Client: The target is the RCK C-terminal domain of the uncharacterized transporter RB4869 from Rhodopirellula baltica.

Target sequence: GQSSAEIAESNSIGRRVVRIANPVVSGKRPSDIVAFADSPCQMSRVQREGRWRPTPPDYQFEIGDDVMLVGGASEIRRVSETLGE

Starting nanobody sequence: QVQLQESGGGLVQAGGSLRLSCAASGSTDNIILVGWYRQAPGKLRELVAAINSSGRTYYADSVKGRFTISRDNAKNTVYLQMNSLKAEDTAVYYCNALQDRPTGGIKYWGQGTQVTVSS

Modelled complex:
Amino acid sequence: GQSSAEIAESNSIGRRVVRIANPVVSGKRPSDIVAFADSPCQMSRVQREGRWRPTPPDYQFEIGDDVMLVGGASEIRRVSETLGE
Amino acid sequence: QVQLQESGGGLVQAGGSLRLSCAASGSTDNIILVGWYRQAPGKLRELVAAINSSGRTYYADSVKGRFTISRDNAKNTVYLQMNSLKAEDTAVYYCNALQDRPTGGIKYWGQGTQVTVSS
């Protein structure tokens, strides 16, 4: 049967910082990206040039930004793969 | 610090070709993406082409099939071969490099090289 650790991991909320490096997302909003539409993963903060700030509602991805993702492990992984490379 | 130097711009007739070069110097370890951007007067700077550290390439739809980005690691140089040039390709072309650091990505820009396409 499933262990308590496996059940906790599958239901846990995680955080991960991702560096935007995929040119395909450059200039797009999160709402334009299928991975975000299919995965309820929040982007709570963004860093540009060393300054973290809350993600603005009209944010558009820029190569080199770091974004903090908040969500389940599988959602974070899926979105990270789309944004990072 | 990384310094980027563009070269190869100039005046060319429509249908012609140019090859831009972006030579990188300084502390060039962990550069994970090099891109060419362009900016025409009165317009926003747009990404034209990029190449990552594994050699995977990206092209904007407006240049796909006409432009080719490539890299010579021995010379720390990235090239943009621009064929079948059109008037709408007229712009200043900038090289950009993204360096991966634990504390945040660092972007470097060249000074730009003018490309002018005449009819």

Consultant: The structures and binding outcomes we discuss are computational predictions, and none has been measured.

Client: Numbering sequentially along each chain, what does L33I do in the nanobody's CDR1?

Consultant: Predicted affinity stays about the same. Leu33 packs against the target's Pro23 and Ile63, and isoleucine does likewise. This hydrophobic patch seems to accept either branching pattern. The starting design remains the parent sequence, our basis for comparison.

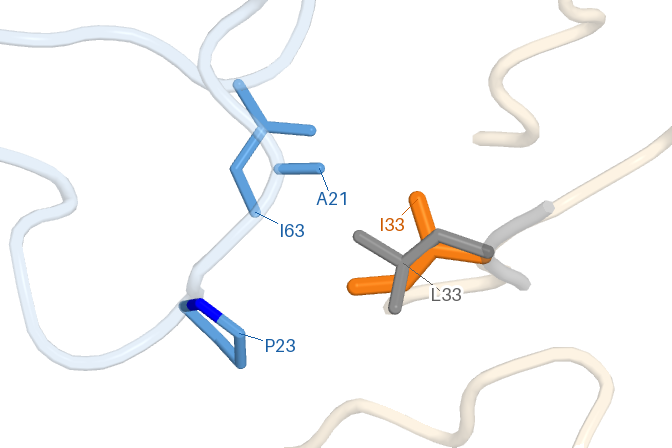
L33I beside target Ala21, Pro23 and Ile63, with the old side chain gray, the new one orange and target residues blue. The close-ups each come from a single predicted structure, whose polar contacts are dashed; a bond that most other predictions lack is treated as absent in the text.

Client: What about G105Q in CDR3?

Consultant: Computed binding goes down sharply. Gly105 only grazes the target's Arg19, Gly64 and Asp66, and with glutamine no reliable binding mode emerges. The loop may need glycine's small size or backbone flexibility here, so we keep it.

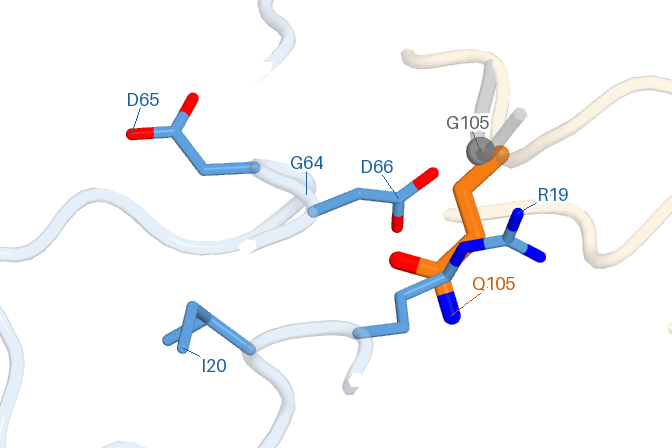
G105Q overlaid on the parent's pose, near target Arg19, Gly64 and Asp66.

Client: And L98V, in the same loop?

Consultant: It is predicted to weaken binding greatly. Leu98 rests against Gly64 in a target strand, whereas the valine design cannot be placed with confidence. Glycine leaves the target's backbone exposed, and the shorter valine may fail to reach it. Leucine stays.

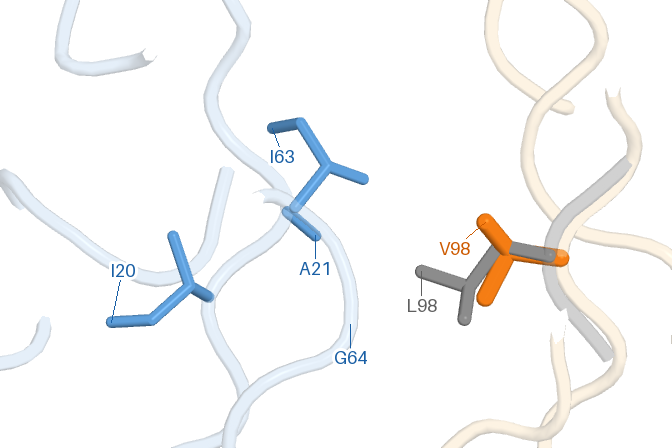
L98V superimposed on the parent's pose, with target Ile20, Ala21, Ile63 and Gly64.

Client: How does Y58W fare in CDR2?

Consultant: Predicted affinity falls. Tyr58 lies against Pro23 and Val24, in a helical stretch of the target. The tryptophan design has no dependable pose, so I can only suggest that the double ring is too bulky there. We set it aside.

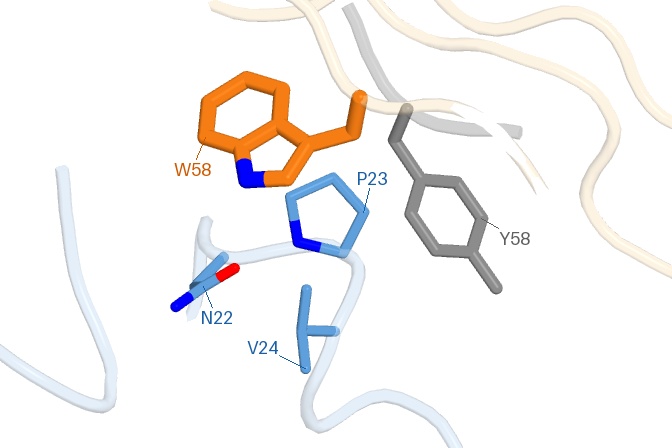
Y58W next to target Asn22, Pro23 and Val24.

Client: What happens with D100Q in CDR3?

Consultant: This replacement is predicted to be damaging. Asp100 forms a salt bridge with the target's Arg19, and with glutamine the arrangement of the complex becomes uncertain. A neutral amide cannot supply that charge pairing, which probably explains the loss. Aspartate is retained.

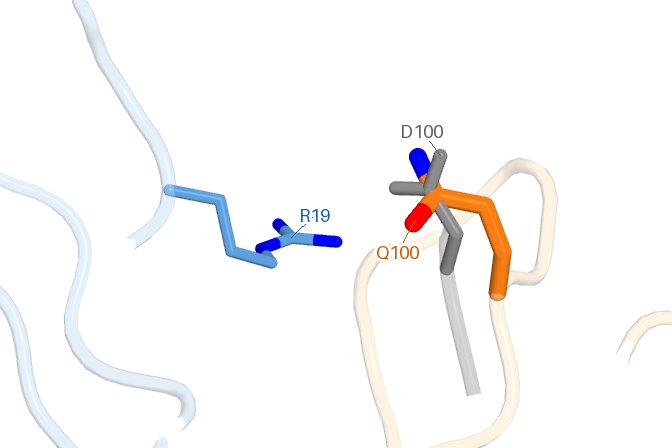
D100Q shown with target Arg19.

Client: Returning to binder position 98, what does L98Y do?

Consultant: Computed binding goes down, though less than with valine. No convincing pose is found to replace the one with Leu98 against the target's Gly64. Since both a smaller and a larger side chain lose, I infer a closely fitted space, and leucine stays.

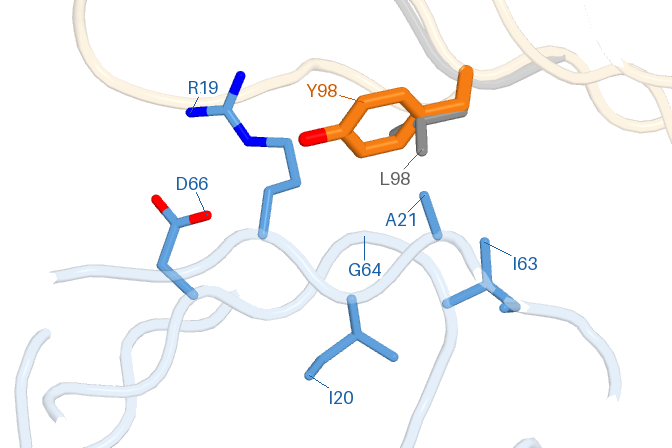
L98Y overlaid on the parent's pose, among target residues including Arg19, Ile63 and Gly64.

Client: What about T103Y, farther along CDR3?

Consultant: It is predicted to be tolerated, with no clear gain. Thr103 merely brushes the target's Arg19 and Gln47, and so does tyrosine. The ring apparently finds little to pack against, and the parent sequence is unchanged.

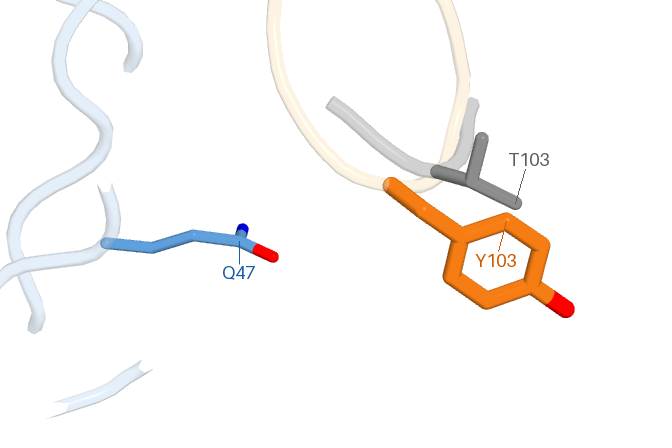
T103Y near target Gln47.

Client: And L33Y in CDR1?

Consultant: That is predicted to strengthen binding. Tyr33 keeps leucine's partners on the target, Pro23 and Ile63, and new contacts appear nearby. The binder's Ile32 now packs against target Ala21 and Glu85, while its Asn52 hydrogen-bonds to the backbone of Ala21. Aromatic rings stack well on proline, and this one may seat the neighboring loops better than leucine or isoleucine does. This design becomes the parent sequence.

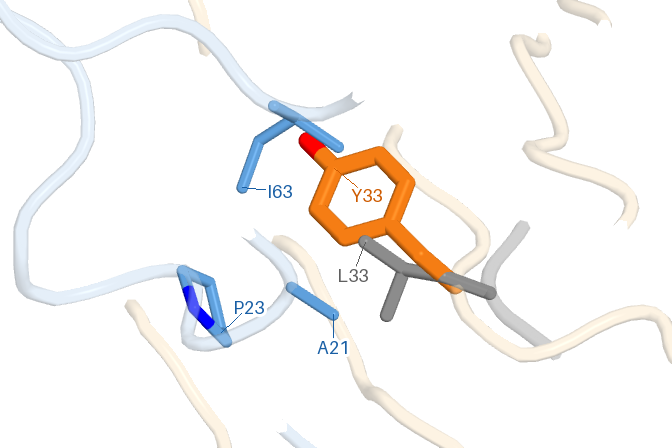
L33Y with target Ala21, Pro23 and Ile63.

Client: On that background, what does Y58K do?

Consultant: Predicted affinity rises. Tyr58 packs on the target's Pro23 and Val24. Lysine gives up Val24, stays against Pro23 and adds a hydrogen bond to the backbone of target Ser26. Its slender chain seems to provide packing while delivering an amino group where the rigid rings of tyrosine and tryptophan may not reach. Lys58 joins Tyr33 in the parent sequence.

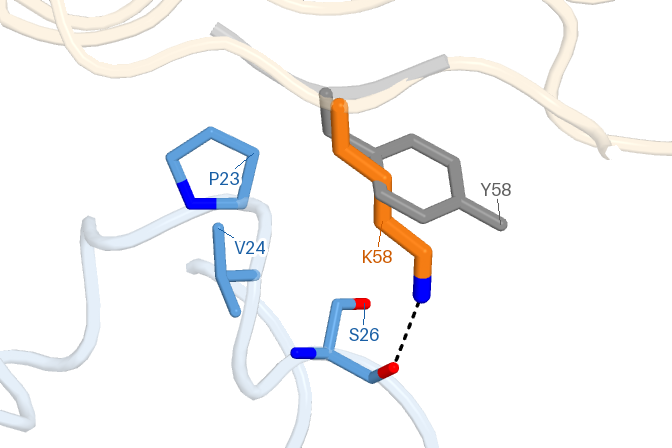
Y58K beside target Pro23, Val24 and Ser26.

Client: How about N52G in CDR2?

Consultant: Computed binding drops steeply. Asn52 hydrogen-bonds to the target's Ala21 backbone and packs on Pro23, but glycine scarcely meets either. The binder's Ile32 also loses its contact with target Glu85. A potentially repulsive approach between binder Asp100 and Glu85 disappears too, evidently without compensating. Asparagine looks like an anchor for this region, and we keep it.

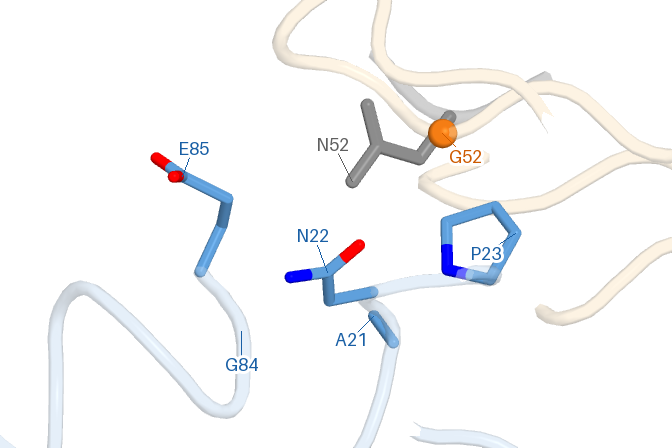
N52G with target residues including Ala21, Pro23 and Glu85.

Client: What does L98I give?

Consultant: The replacement is predicted to be very damaging. In the current parent sequence, Leu98 packs against the target's Arg19, Ile63 and Gly64, while isoleucine retains only Ile63. The binder's Lys107 loses its hydrogen bond to the Ile63 backbone, and its Ile32 shifts from target Ala21 to Arg19. New backbone hydrogen bonds, from binder Thr103 to target Gly50 and binder Gly105 to target Gly64, do not offset this. Like valine, isoleucine branches close to the backbone, so shape seems to matter as well as size. Leucine stays.

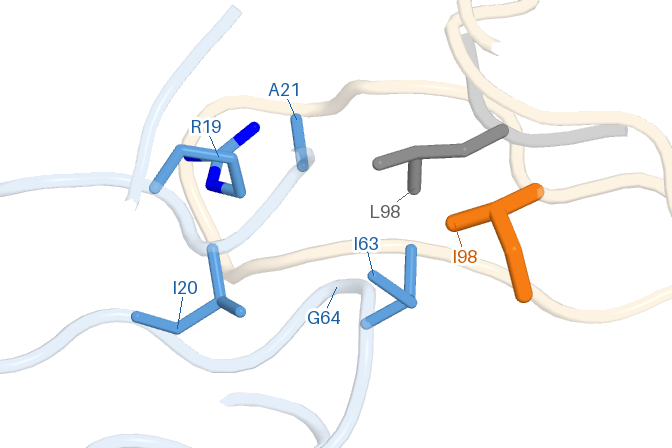
L98I among target residues including Arg19, Ile63 and Gly64.

Client: And G104Q in CDR3?

Consultant: It is predicted to be advantageous. Gly104 makes only glancing contact with the target's Arg19 and Asp66. Glutamine reaches a target loop and hydrogen-bonds to the backbone of Gly50, while the backbone of binder Thr103 gains a hydrogen bond to target Gln47. These links plausibly secure the tip of CDR3. The same replacement that is predicted to hurt at position 105 thus finds a partner one residue away, and Gln104 enters the parent sequence.

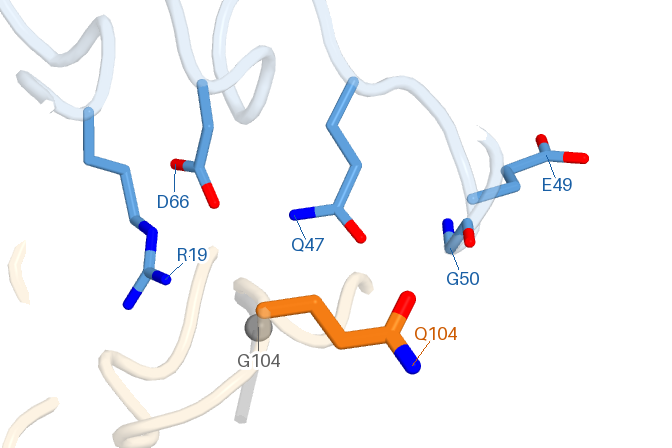
G104Q with target residues including Gln47, Glu49 and Gly50.

Client: What is the effect of S53R in CDR2?

Consultant: Computed binding is essentially unchanged. Ser53 hydrogen-bonds to the target's Glu85, whereas arginine packs against it and forms a salt bridge. Binder Asn52 gains packing on Glu85 and a hydrogen bond to the target's Gly84 backbone, and binder Ile32 picks up target Arg19. However, binder Arg56 loses its packing on target Pro23. The changes may cancel, or the salt bridge may add little where a hydrogen bond already exists. We keep serine.

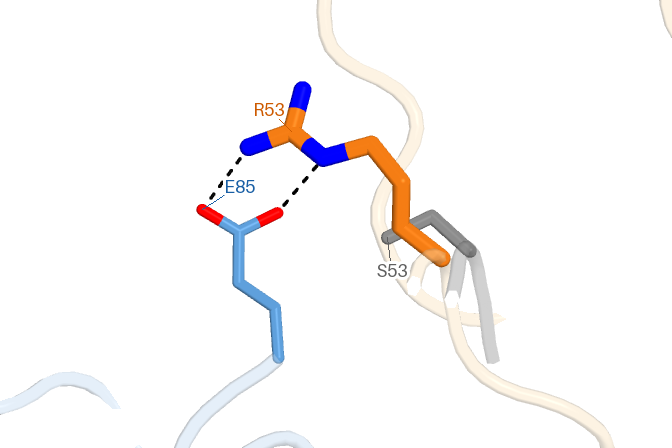
S53R beside target Glu85.

Client: What about T28I in CDR1?

Consultant: Predicted affinity holds about level. Neither threonine nor isoleucine makes a consistent contact with the target. A salt bridge between binder Lys107 and target Glu62, seen in the starting design, reappears, but the contacts do not explain why. The replacement is not carried forward.

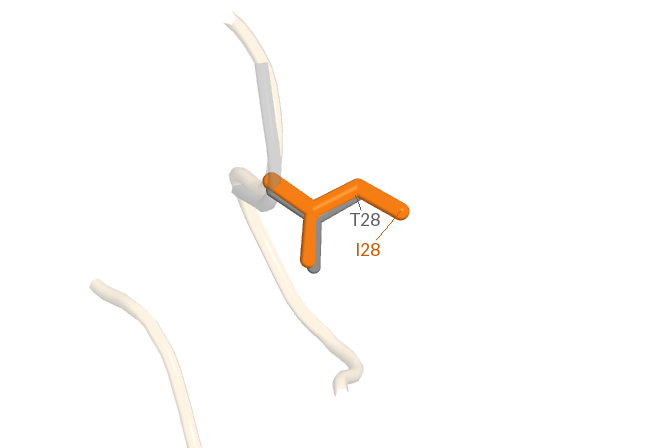
T28I, with no target residue close enough to be drawn.

Client: How does R56L fare in CDR2?

Consultant: It is predicted to weaken binding. Arg56 packs along the target's Asn22 and Pro23 and hydrogen-bonds to the backbone of Glu81 and Gly84. Leucine keeps only the Pro23 contact. It is shorter and has no side-chain hydrogen-bond donor, so it presumably cannot tie those two target segments together. Arginine remains.

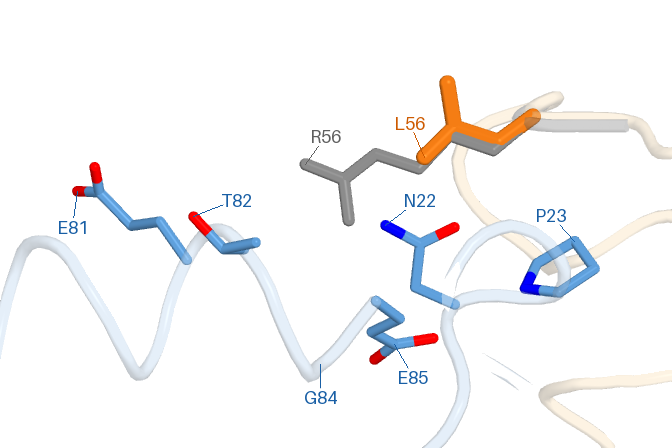
R56L with target residues including Asn22, Pro23, Glu81 and Gly84.

Client: And Y33R?

Consultant: Predicted affinity falls a long way. Tyr33 covers the target's Pro23 and Ile63, while the arginine design yields no trustworthy pose. Leucine, isoleucine and tyrosine all pack on this patch, which suggests that it wants a nonpolar surface and accommodates a charge poorly. Tyrosine stays.

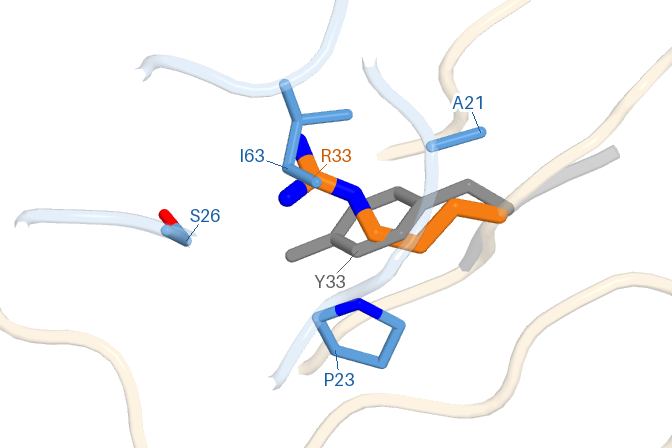
Y33R superimposed on the parent's pose, with target Ala21, Pro23, Ser26 and Ile63.

Client: What does K107R do in CDR3?

Consultant: Computed binding goes down heavily. Lys107 hydrogen-bonds to the backbone of target Ile63, and with arginine the complex is no longer confidently modelled. The charge is the same, so the likely difficulty is geometry: a broad guanidinium group may not fit where lysine's compact amino group does. We keep lysine.

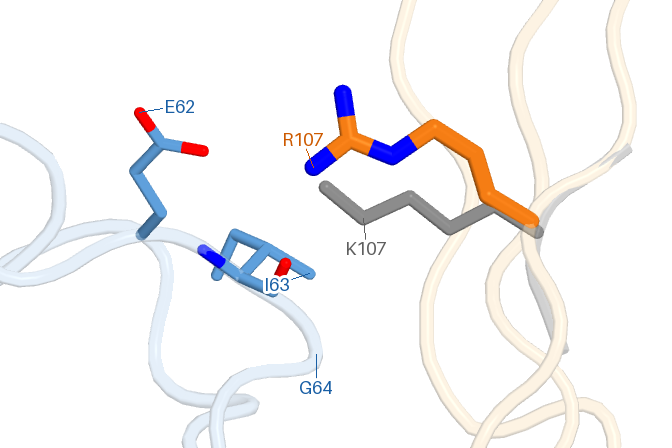
K107R overlaid on the parent's pose, near target Glu62, Ile63 and Gly64.

Client: Which design comes out best overall?

Consultant: The one carrying L33Y, Y58K and G104Q. Its predicted binding is far stronger than that of the starting nanobody, and its interface is modelled with confidence.

Final sequence: QVQLQESGGGLVQAGGSLRLSCAASGSTDNIIYVGWYRQAPGKLRELVAAINSSGRTKYADSVKGRFTISRDNAKNTVYLQMNSLKAEDTAVYYCNALQDRPTQGIKYWGQGTQVTVSS

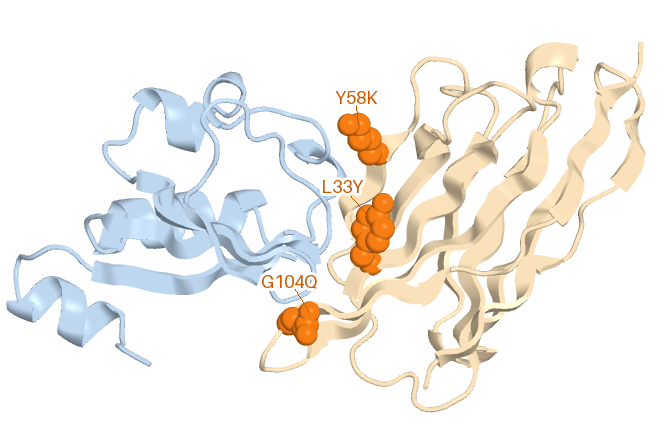
The whole final complex, with the target pale blue, the binder pale orange and the side chains that differ from the start as orange spheres.

Client: So what does this target want from a binder?

Consultant: The predictions favor close packing around the target's Pro23, Ile63 and Gly64. On the binder, that means tyrosine at 33, where aliphatic residues serve less well, and leucine at 98, in preference to valine, isoleucine or tyrosine.

Around that core, they favor polar side chains that reach the target's backbone: binder Asn52 to target Ala21, Arg56 to Glu81 and Gly84, Lys58 to Ser26, Gln104 to Gly50, and Lys107 to Ile63. They also favor a negative charge at binder position 100, facing target Arg19, and glycine over glutamine at 105.

Binder positions 28, 53 and 103 appear more forgiving, though the replacements tried there bring no predicted gain. The models argue against arginine at 33, tryptophan at 58, and stripping the polar groups from 52 or 56. They also caution against assuming that similar residues are interchangeable, since L98I and K107R both bring large predicted losses in binding.